# A minibinder on the surface of polynucleotide kinase

The binder covers a patch of bacterial polynucleotide kinase made of two helices, the loops that follow them and a little strand. The patch offers exposed aromatic rings, backbone groups available for hydrogen bonding, and charges of both signs.

Target sequence: MNKTIFVDIDGTIFKQKANLSDVFNEDLEILPGVKEAFDSWNWKGYRIIITTGRKESTREATERSLKSAGLFWDHLLMGLDAGGQRIVINDHNPHYPANKTARSFEVGRDEGFGEDLINV

Starting binder: MSRAERVVEEAKEVLRKIPEGVRQDPEFFDRISRMGEEAPSEEDVEELARAKFRRAASLMHMIAEDLEEGREVPEALVDRLEKLLKKARKYLR

The 93-residue binder faces this surface mainly with helices 3 and 4. All complexes here are computer models, and every binding outcome is a prediction drawn from them, with nothing measured. Each variant is built on and compared with the template, the best design so far. Changes always refer to binder residues.

## Helices 3 and 4 against the target's first helix and loop

The first variant combines Arg54→Leu and Ala76→Gly. Binder Arg54, in helix 3, forms a salt bridge with target Asp74, hydrogen-bonds to the Gly45 backbone and lies against Arg47 despite their like charge. Binder Ala76, in helix 4, only grazes the target.

This variant is predicted to bind far less tightly than the template, and has no reliable modelled pose. Leucine cannot supply arginine's polar bonds, a likely cause, though glycine may also weaken helix 4.

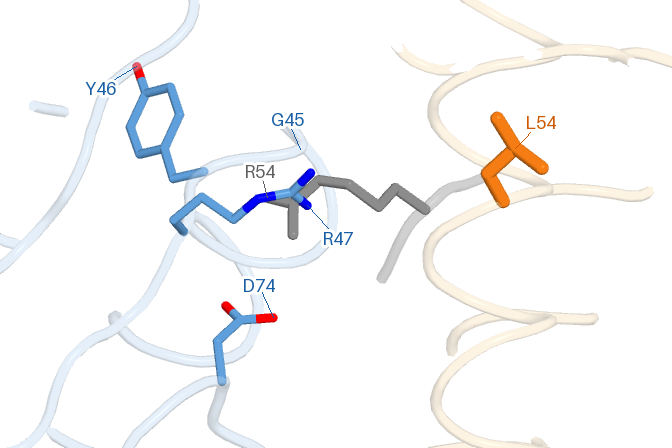
Arg54→Leu near target Gly45, Arg47 and Asp74, with the old side chain gray, the new one orange and target residues blue. In every panel, a dashed line is a polar contact in that particular model; the text goes by what most predictions agree on, which may be fewer bonds.

Next come Lys52→Arg, Arg55→Pro and Leu84→Phe. In helix 3, Lys52 brushes target Trp43, while Arg55 contacts target Asn42, Gly45 and Phe72, with a hydrogen bond to Asn42 and a salt bridge to Asp74. Leu84, in helix 4, rests on target Phe72.

Predicted affinity improves greatly, and this becomes the template. Arg52 hydrogen-bonds to the target's Trp43 backbone, Pro55 keeps the packing without the polar bonds, and Phe84 meets target Asn42 and Trp43. Binder Phe53 also gains contact with Trp43. Fuller burial of that ring may explain the gain, but no single change can be credited.

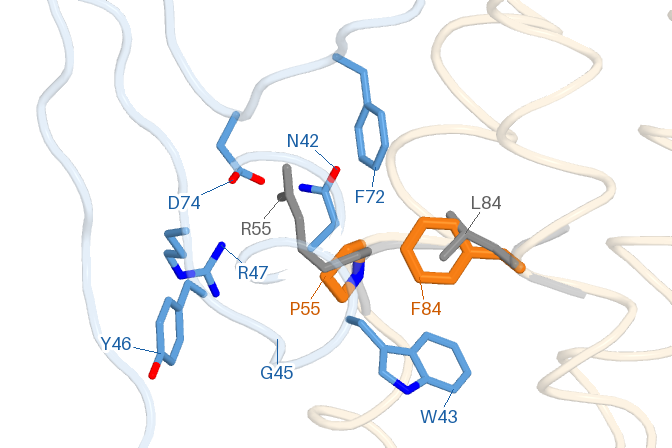
Arg55→Pro and Leu84→Phe among target Asn42, Trp43, Gly45 and Phe72.

The following variant carries Arg52→Trp, Arg54→Gln and Glu72→Val. The arginines engage target Trp43 and Asp74 respectively, and binder Glu72, in the loop between helices 3 and 4, skims target Arg64.

Given these changes, the model expects greatly diminished binding and cannot place the binder with confidence. Glutamine can hydrogen-bond but lacks the charge to pair with target Asp74; the bulky tryptophan may contribute too.

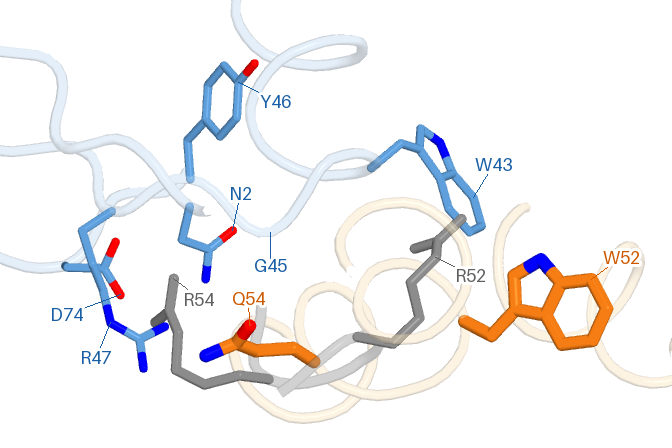
Arg54→Gln and Arg52→Trp near target Trp43, Tyr46, Arg47 and Asp74.

Arg52→Leu and Phe84→Met both alter binder residues that lie against target Trp43.

Computationally, this variant compares very unfavorably with the template. Leu52 hardly reaches Trp43, Met84 settles against target Phe72 instead, and binder Phe53 loses its Trp43 contact. Uncovering the tryptophan is the probable cost.

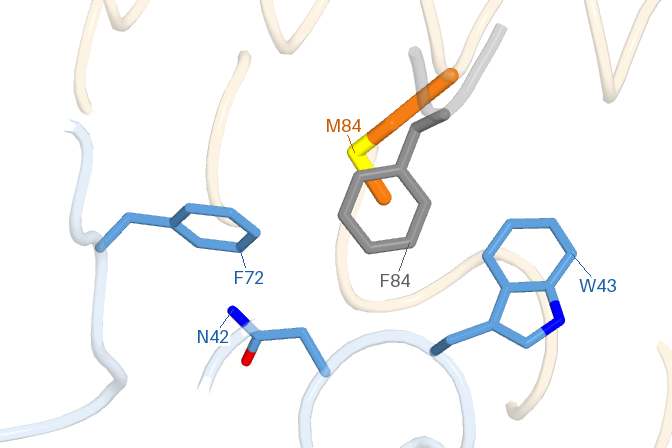
Phe84→Met beside target Asn42, Trp43 and Phe72.

## The middle of helix 3 and target Phe72

Ser58→Val and Leu59→Ala are neighbors in helix 3. Ser58 lightly touches target Asp74, and Leu59 lies against target Phe72.

Affinity is estimated to be higher than the template's, so both changes are carried forward. Val58 grazes target Phe72, Trp73 and Asp74, and Ala59 still contacts Phe72. Binder Leu77 now reaches that ring, while binder Arg80 leaves it for target Gly70 and the Lys35 backbone. Binder Arg52 lets go of Trp43. The smaller residue at 59 may let the helices settle differently around Phe72.

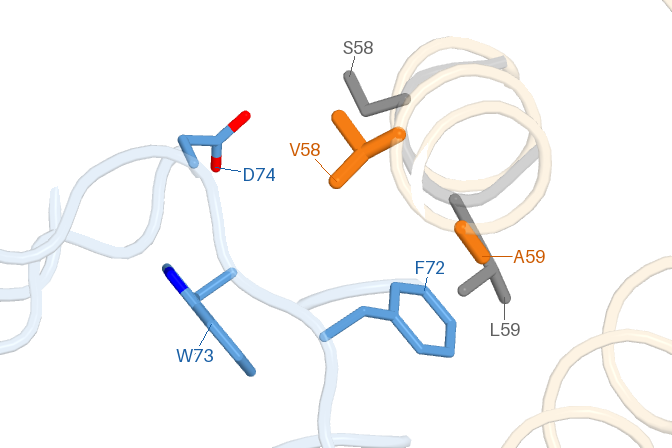
Ser58→Val and Leu59→Ala beside target Phe72, Trp73 and Asp74.

Now consider Pro55→Ala, Met62→Phe and Lys87→Asp. Pro55 covers target Asn42, Gly45 and Phe72; Met62, in helix 3, spans target Lys67, Phe72 and Trp73; and Lys87, in helix 4, leans on target Trp43.

With these changes, the binder's predicted hold loosens sharply. Ala55 keeps only Asn42, while Phe62 and Asp87 retain their predecessors' partners. Lost packing at 55 is a plausible reason, although a rigid ring at 62 or an acid beside the tryptophan could also fit poorly.

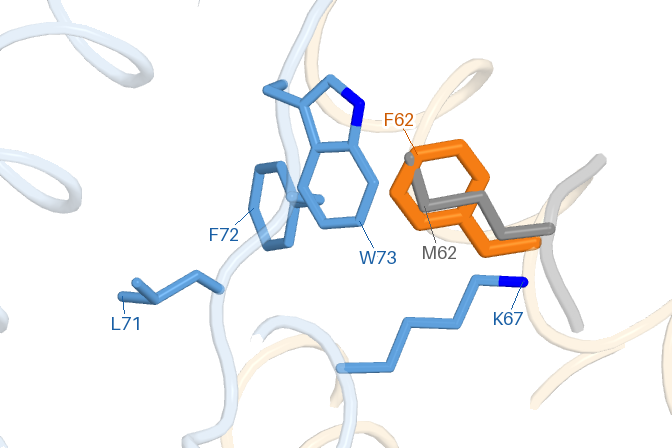
Met62→Phe among target Lys67, Leu71, Phe72 and Trp73.

Arg54→Gln returns, with Met62→Glu and Glu72→Asp. In this template Arg54 bonds to the backbone of target Gly45 and Tyr46 as well as to Asp74. Met62 covers target Phe72 and Trp73, and binder Glu72 makes a backbone hydrogen bond to target Arg64.

The variant is predicted to bind far less tightly, with no dependable pose. It gives up the salt bridge and puts a charge against aromatic rings, either of which could be costly.

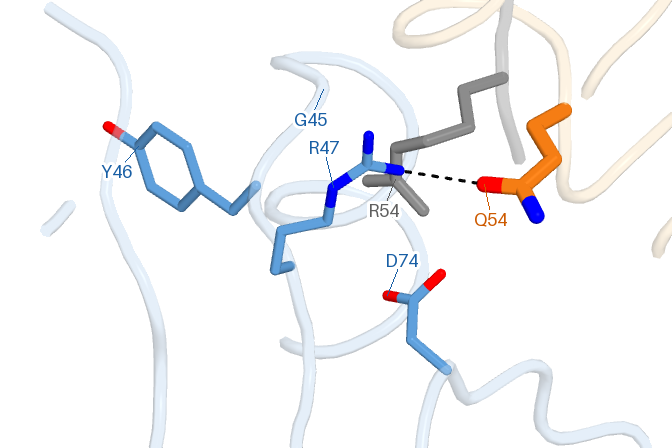
Arg54→Gln near target Gly45, Tyr46, Arg47 and Asp74.

## Helix 4 and the edges of the patch

Another variant joins Glu72→Met, Leu77→Ala and Lys87→Arg. Binder Glu72 bonds through its backbone to target Arg64, Leu77 in helix 4 contacts target Lys67 and Phe72, and Lys87 touches target Trp43.

Predicted affinity worsens greatly. Met72 and Arg87 preserve those contacts, but Ala77 no longer reaches Lys67. Binder Pro55 loses target Phe72, and binder Arg80 shifts onto that ring, giving up its bond to the target's Lys35 backbone. Shortening Leu77 probably unsettles the packing here.

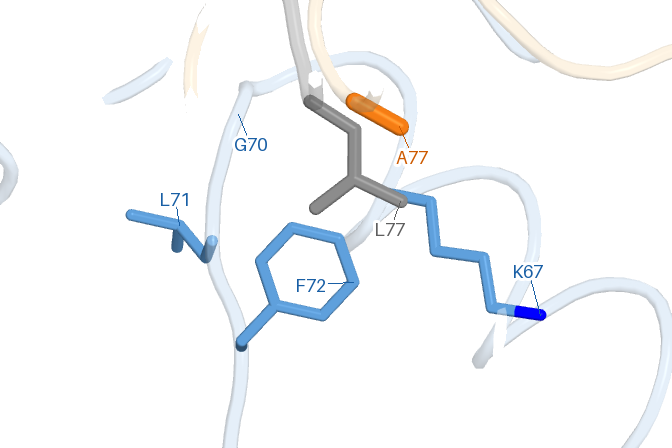
Leu77→Ala near target Lys67, Gly70 and Phe72.

Met35→Asn comes with Arg54→Glu and Pro55→Glu. Binder Met35, in helix 2, touches target Trp43, while Arg54 and Pro55 flank the target's Gly45 loop.

The model expects much weaker binding and finds no convincing placement. Two acids now occupy positions close to target Asp74, so repulsion likely replaces attraction.

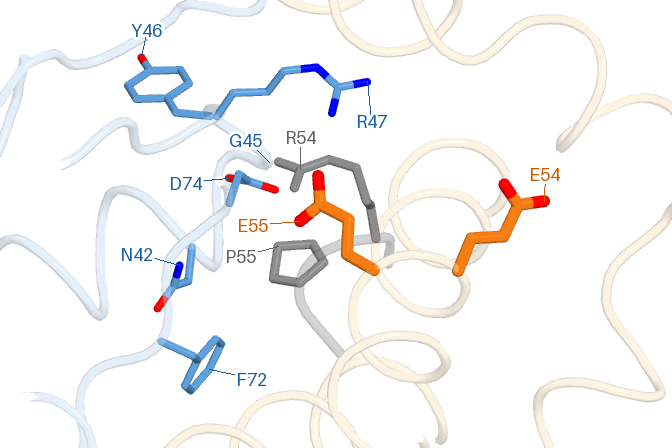
Arg54→Glu and Pro55→Glu, overlaid on the template's pose, near target Asn42, Gly45, Arg47 and Asp74.

The next changes are Glu38→Phe, Asp66→Glu and Ala76→Asp. Glu38, in a binder loop, contacts target Met1 and hydrogen-bonds to its backbone. Asp66, in helix 3, pairs with target Arg64 and Lys67, and Ala76 skims the target around Ser68.

In the computation this variant binds comparably to the template, which stays. Phe38 keeps Met1 without the hydrogen bond, and Glu66 keeps only Lys67. New salt bridges join Asp76 to target Lys35 and binder Glu65 to target Lys67. Gains and losses may cancel, and exposed salt bridges often add little because water competes for them.

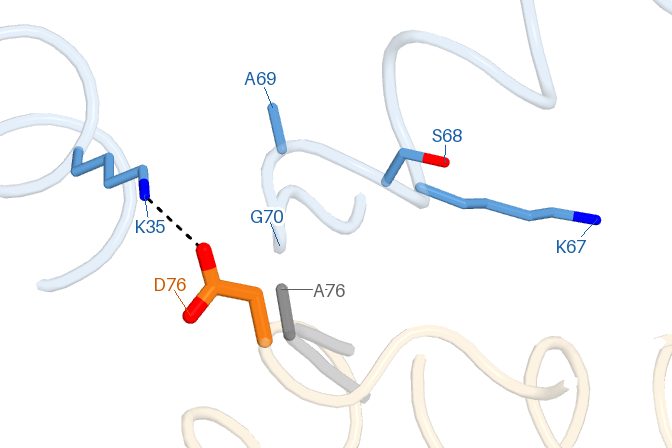
Ala76→Asp near target Lys35, Lys67, Ser68 and Gly70.

Met35→Ile and Ala59→Leu alter binder residues touching target Trp43 and Phe72, respectively.

Estimated affinity is lower than the template's. Ile35 makes no lasting contact. Leu59 touches Phe72, but binder Leu77 leaves the ring and binder Arg80 returns to it, reversing the earlier rearrangement. This supports a small side chain at 59, though the lost methionine contact may matter too.

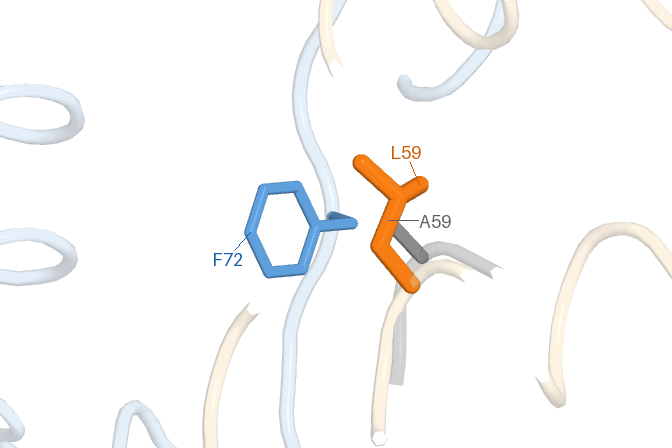
Ala59→Leu beside target Phe72.

Glu38→Arg and Ser41→Ala, both in a binder loop, accompany Arg80→Ser in helix 4. Glu38 contacts target Met1, and Ser41 has no persistent partner. Arg80 lies against target Lys35 and Gly70, bonds to the Lys35 backbone and forms a salt bridge with Asp39.

The predicted hold tightens, making this the template. Neither Arg38 nor Ala41 stays in contact with the target. Ser80 hydrogen-bonds to target Lys35 and the Gly70 backbone and touches Phe72, which binder Pro55 no longer reaches. A small, neutral hydroxyl may suit the space beside a lysine better than a long cation, though the loop changes could act indirectly.

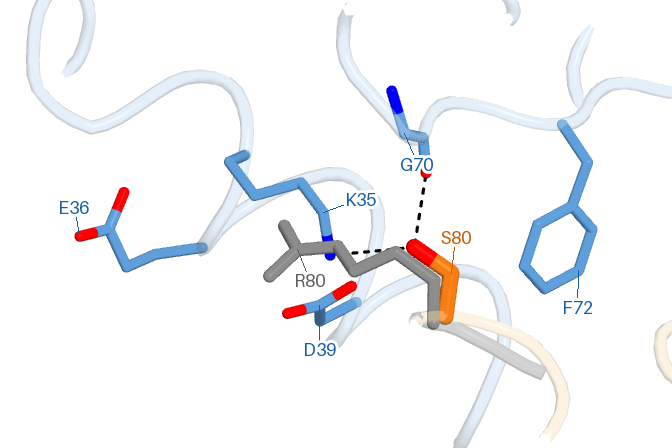
Arg80→Ser among target Lys35, Asp39, Gly70 and Phe72.

## Around target Asn42 and Trp43

Here the changes are Pro55→Thr, Val58→Met and Phe84→Gln. Pro55 sits against target Asn42 and Gly45, Val58 grazes target Phe72 through Asp74, and Phe84 covers target Asn42 and Trp43.

This variant is predicted to bind far less tightly. Thr55 hydrogen-bonds to the Asn42 backbone but loses Gly45, Met58 makes fuller contact with valine's partners, and Gln84 only brushes the surface. The new contacts apparently cannot make up for the proline and the aromatic ring.

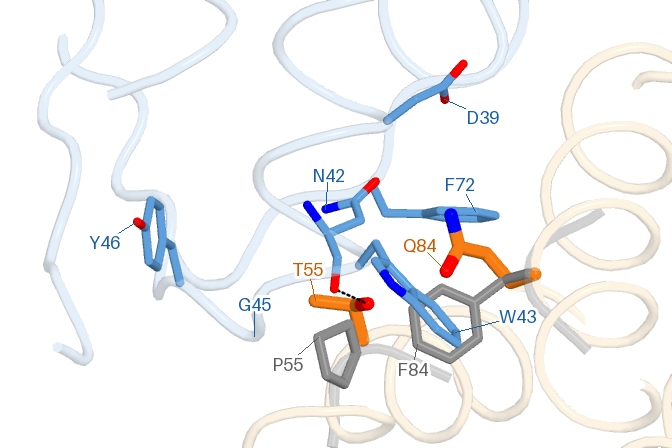
Pro55→Thr and Phe84→Gln near target Asn42, Trp43, Gly45 and Phe72.

Arg52→Lys, Asp66→Asn and Phe84→Met follow. Arg52 now rests against target Lys44, Asp66 pairs with target Arg64 and Lys67, and Phe84 covers target Asn42 and Trp43.

Predicted affinity worsens. Lys52 contacts Trp43 and bonds to its backbone, and Met84 keeps phenylalanine's partners while adding target Phe72. Asn66, however, trades the salt bridges for a hydrogen bond to Lys67, and binder Glu72 loses target Arg64. The missing charge may be responsible, or methionine may cover Trp43 less well than a flat ring does.

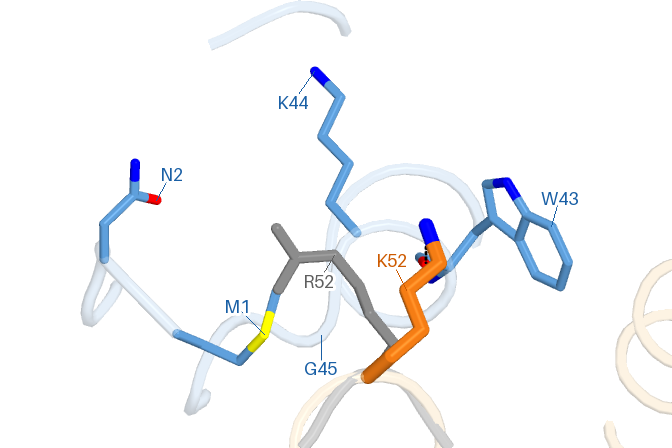
Arg52→Lys near target Trp43, Lys44 and Gly45.

Pro55→Tyr and Ser80→Leu enlarge two compact binder residues, one against target Asn42 and Gly45, the other hydrogen-bonded to target Lys35 and Gly70.

The model expects greatly diminished binding and offers no trustworthy pose. Tyrosine may fit badly against the loop, and leucine cannot make serine's side-chain hydrogen bonds. Size alone is an incomplete explanation, since both positions began as arginine.

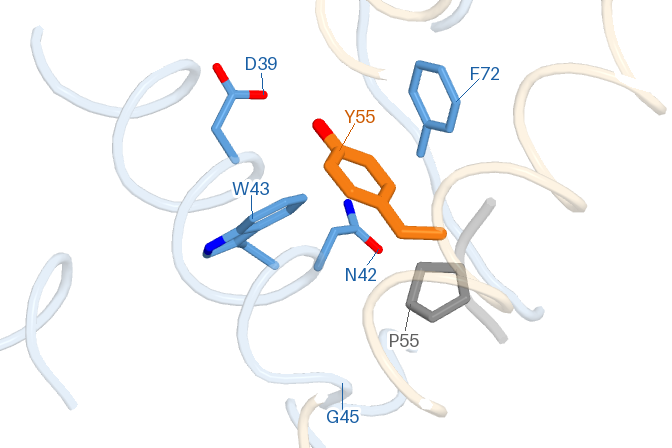
Pro55→Tyr near target Asn42, Trp43, Gly45 and Phe72.

Gln24→Asn alters a helix 1 residue with no regular target contact, and Tyr91→Phe a helix 4 residue lying against target Trp43.

Computed binding is comparable to that of the template, which is retained. Asn24 also lacks a partner, and Phe91 keeps the Trp43 contact, suggesting that the hydroxyl adds little.

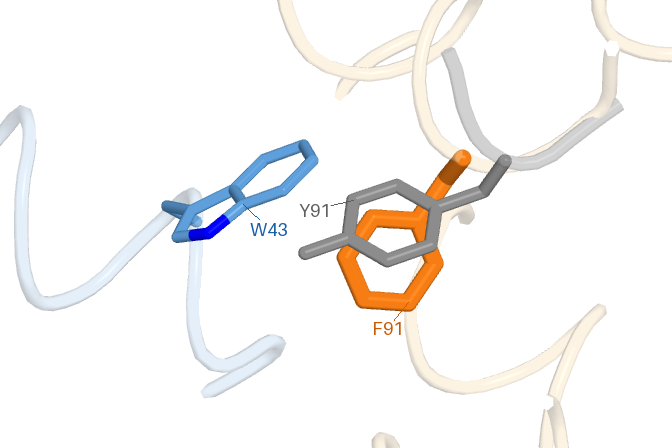
Tyr91→Phe beside target Trp43.

## What the surface asks of a binder

The best design carries Lys52→Arg, Arg55→Pro, Leu84→Phe, Ser58→Val, Leu59→Ala, Glu38→Arg, Ser41→Ala and Arg80→Ser. It is predicted to bind far better than the starting design, with a confidently modelled interface.

Final binder: MSRAERVVEEAKEVLRKIPEGVRQDPEFFDRISRMGERAPAEEDVEELARARFRPAAVAMHMIAEDLEEGREVPEALVDSLEKFLKKARKYLR

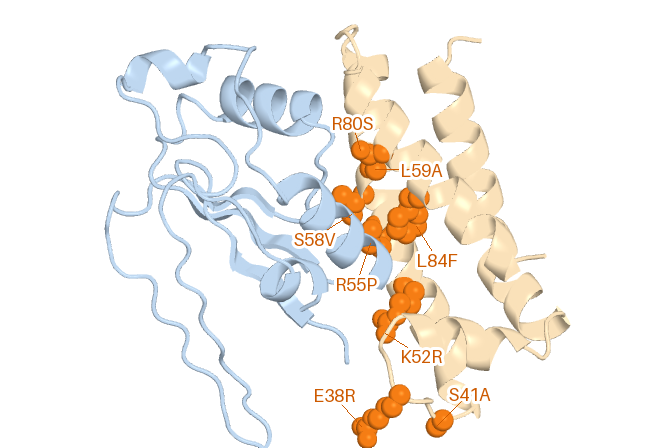
The whole final complex, with the target pale blue, the binder pale orange and side chains that differ from the start as orange spheres.

Because changes came in groups, each position's role is an inference. The predictions favor arginine at binder position 54, tying target Asp74 to the Gly45–Tyr46 backbone; every variant without it loses a reliable pose. Beside it they favor proline at 55, close against target Asn42 and Gly45.

They also favor covering the target's exposed rings. Trp43 is met by binder Phe53, Phe84, Lys87 and an aromatic residue at 91. Phe72 suits a small residue at binder position 59 together with the longer, nonpolar Met62 and Leu77. Toward the edges, the models favor serine at 80 for target Lys35 and Gly70, and an acid at 66 for target Lys67.

The predictions argue against replacing binder Arg54 or Pro55, giving up the ring at 84, shortening Leu77, or placing acids next to target Asp74 or against the aromatic rings. Added contacts alone do not ensure better predicted binding when this central packing is disturbed.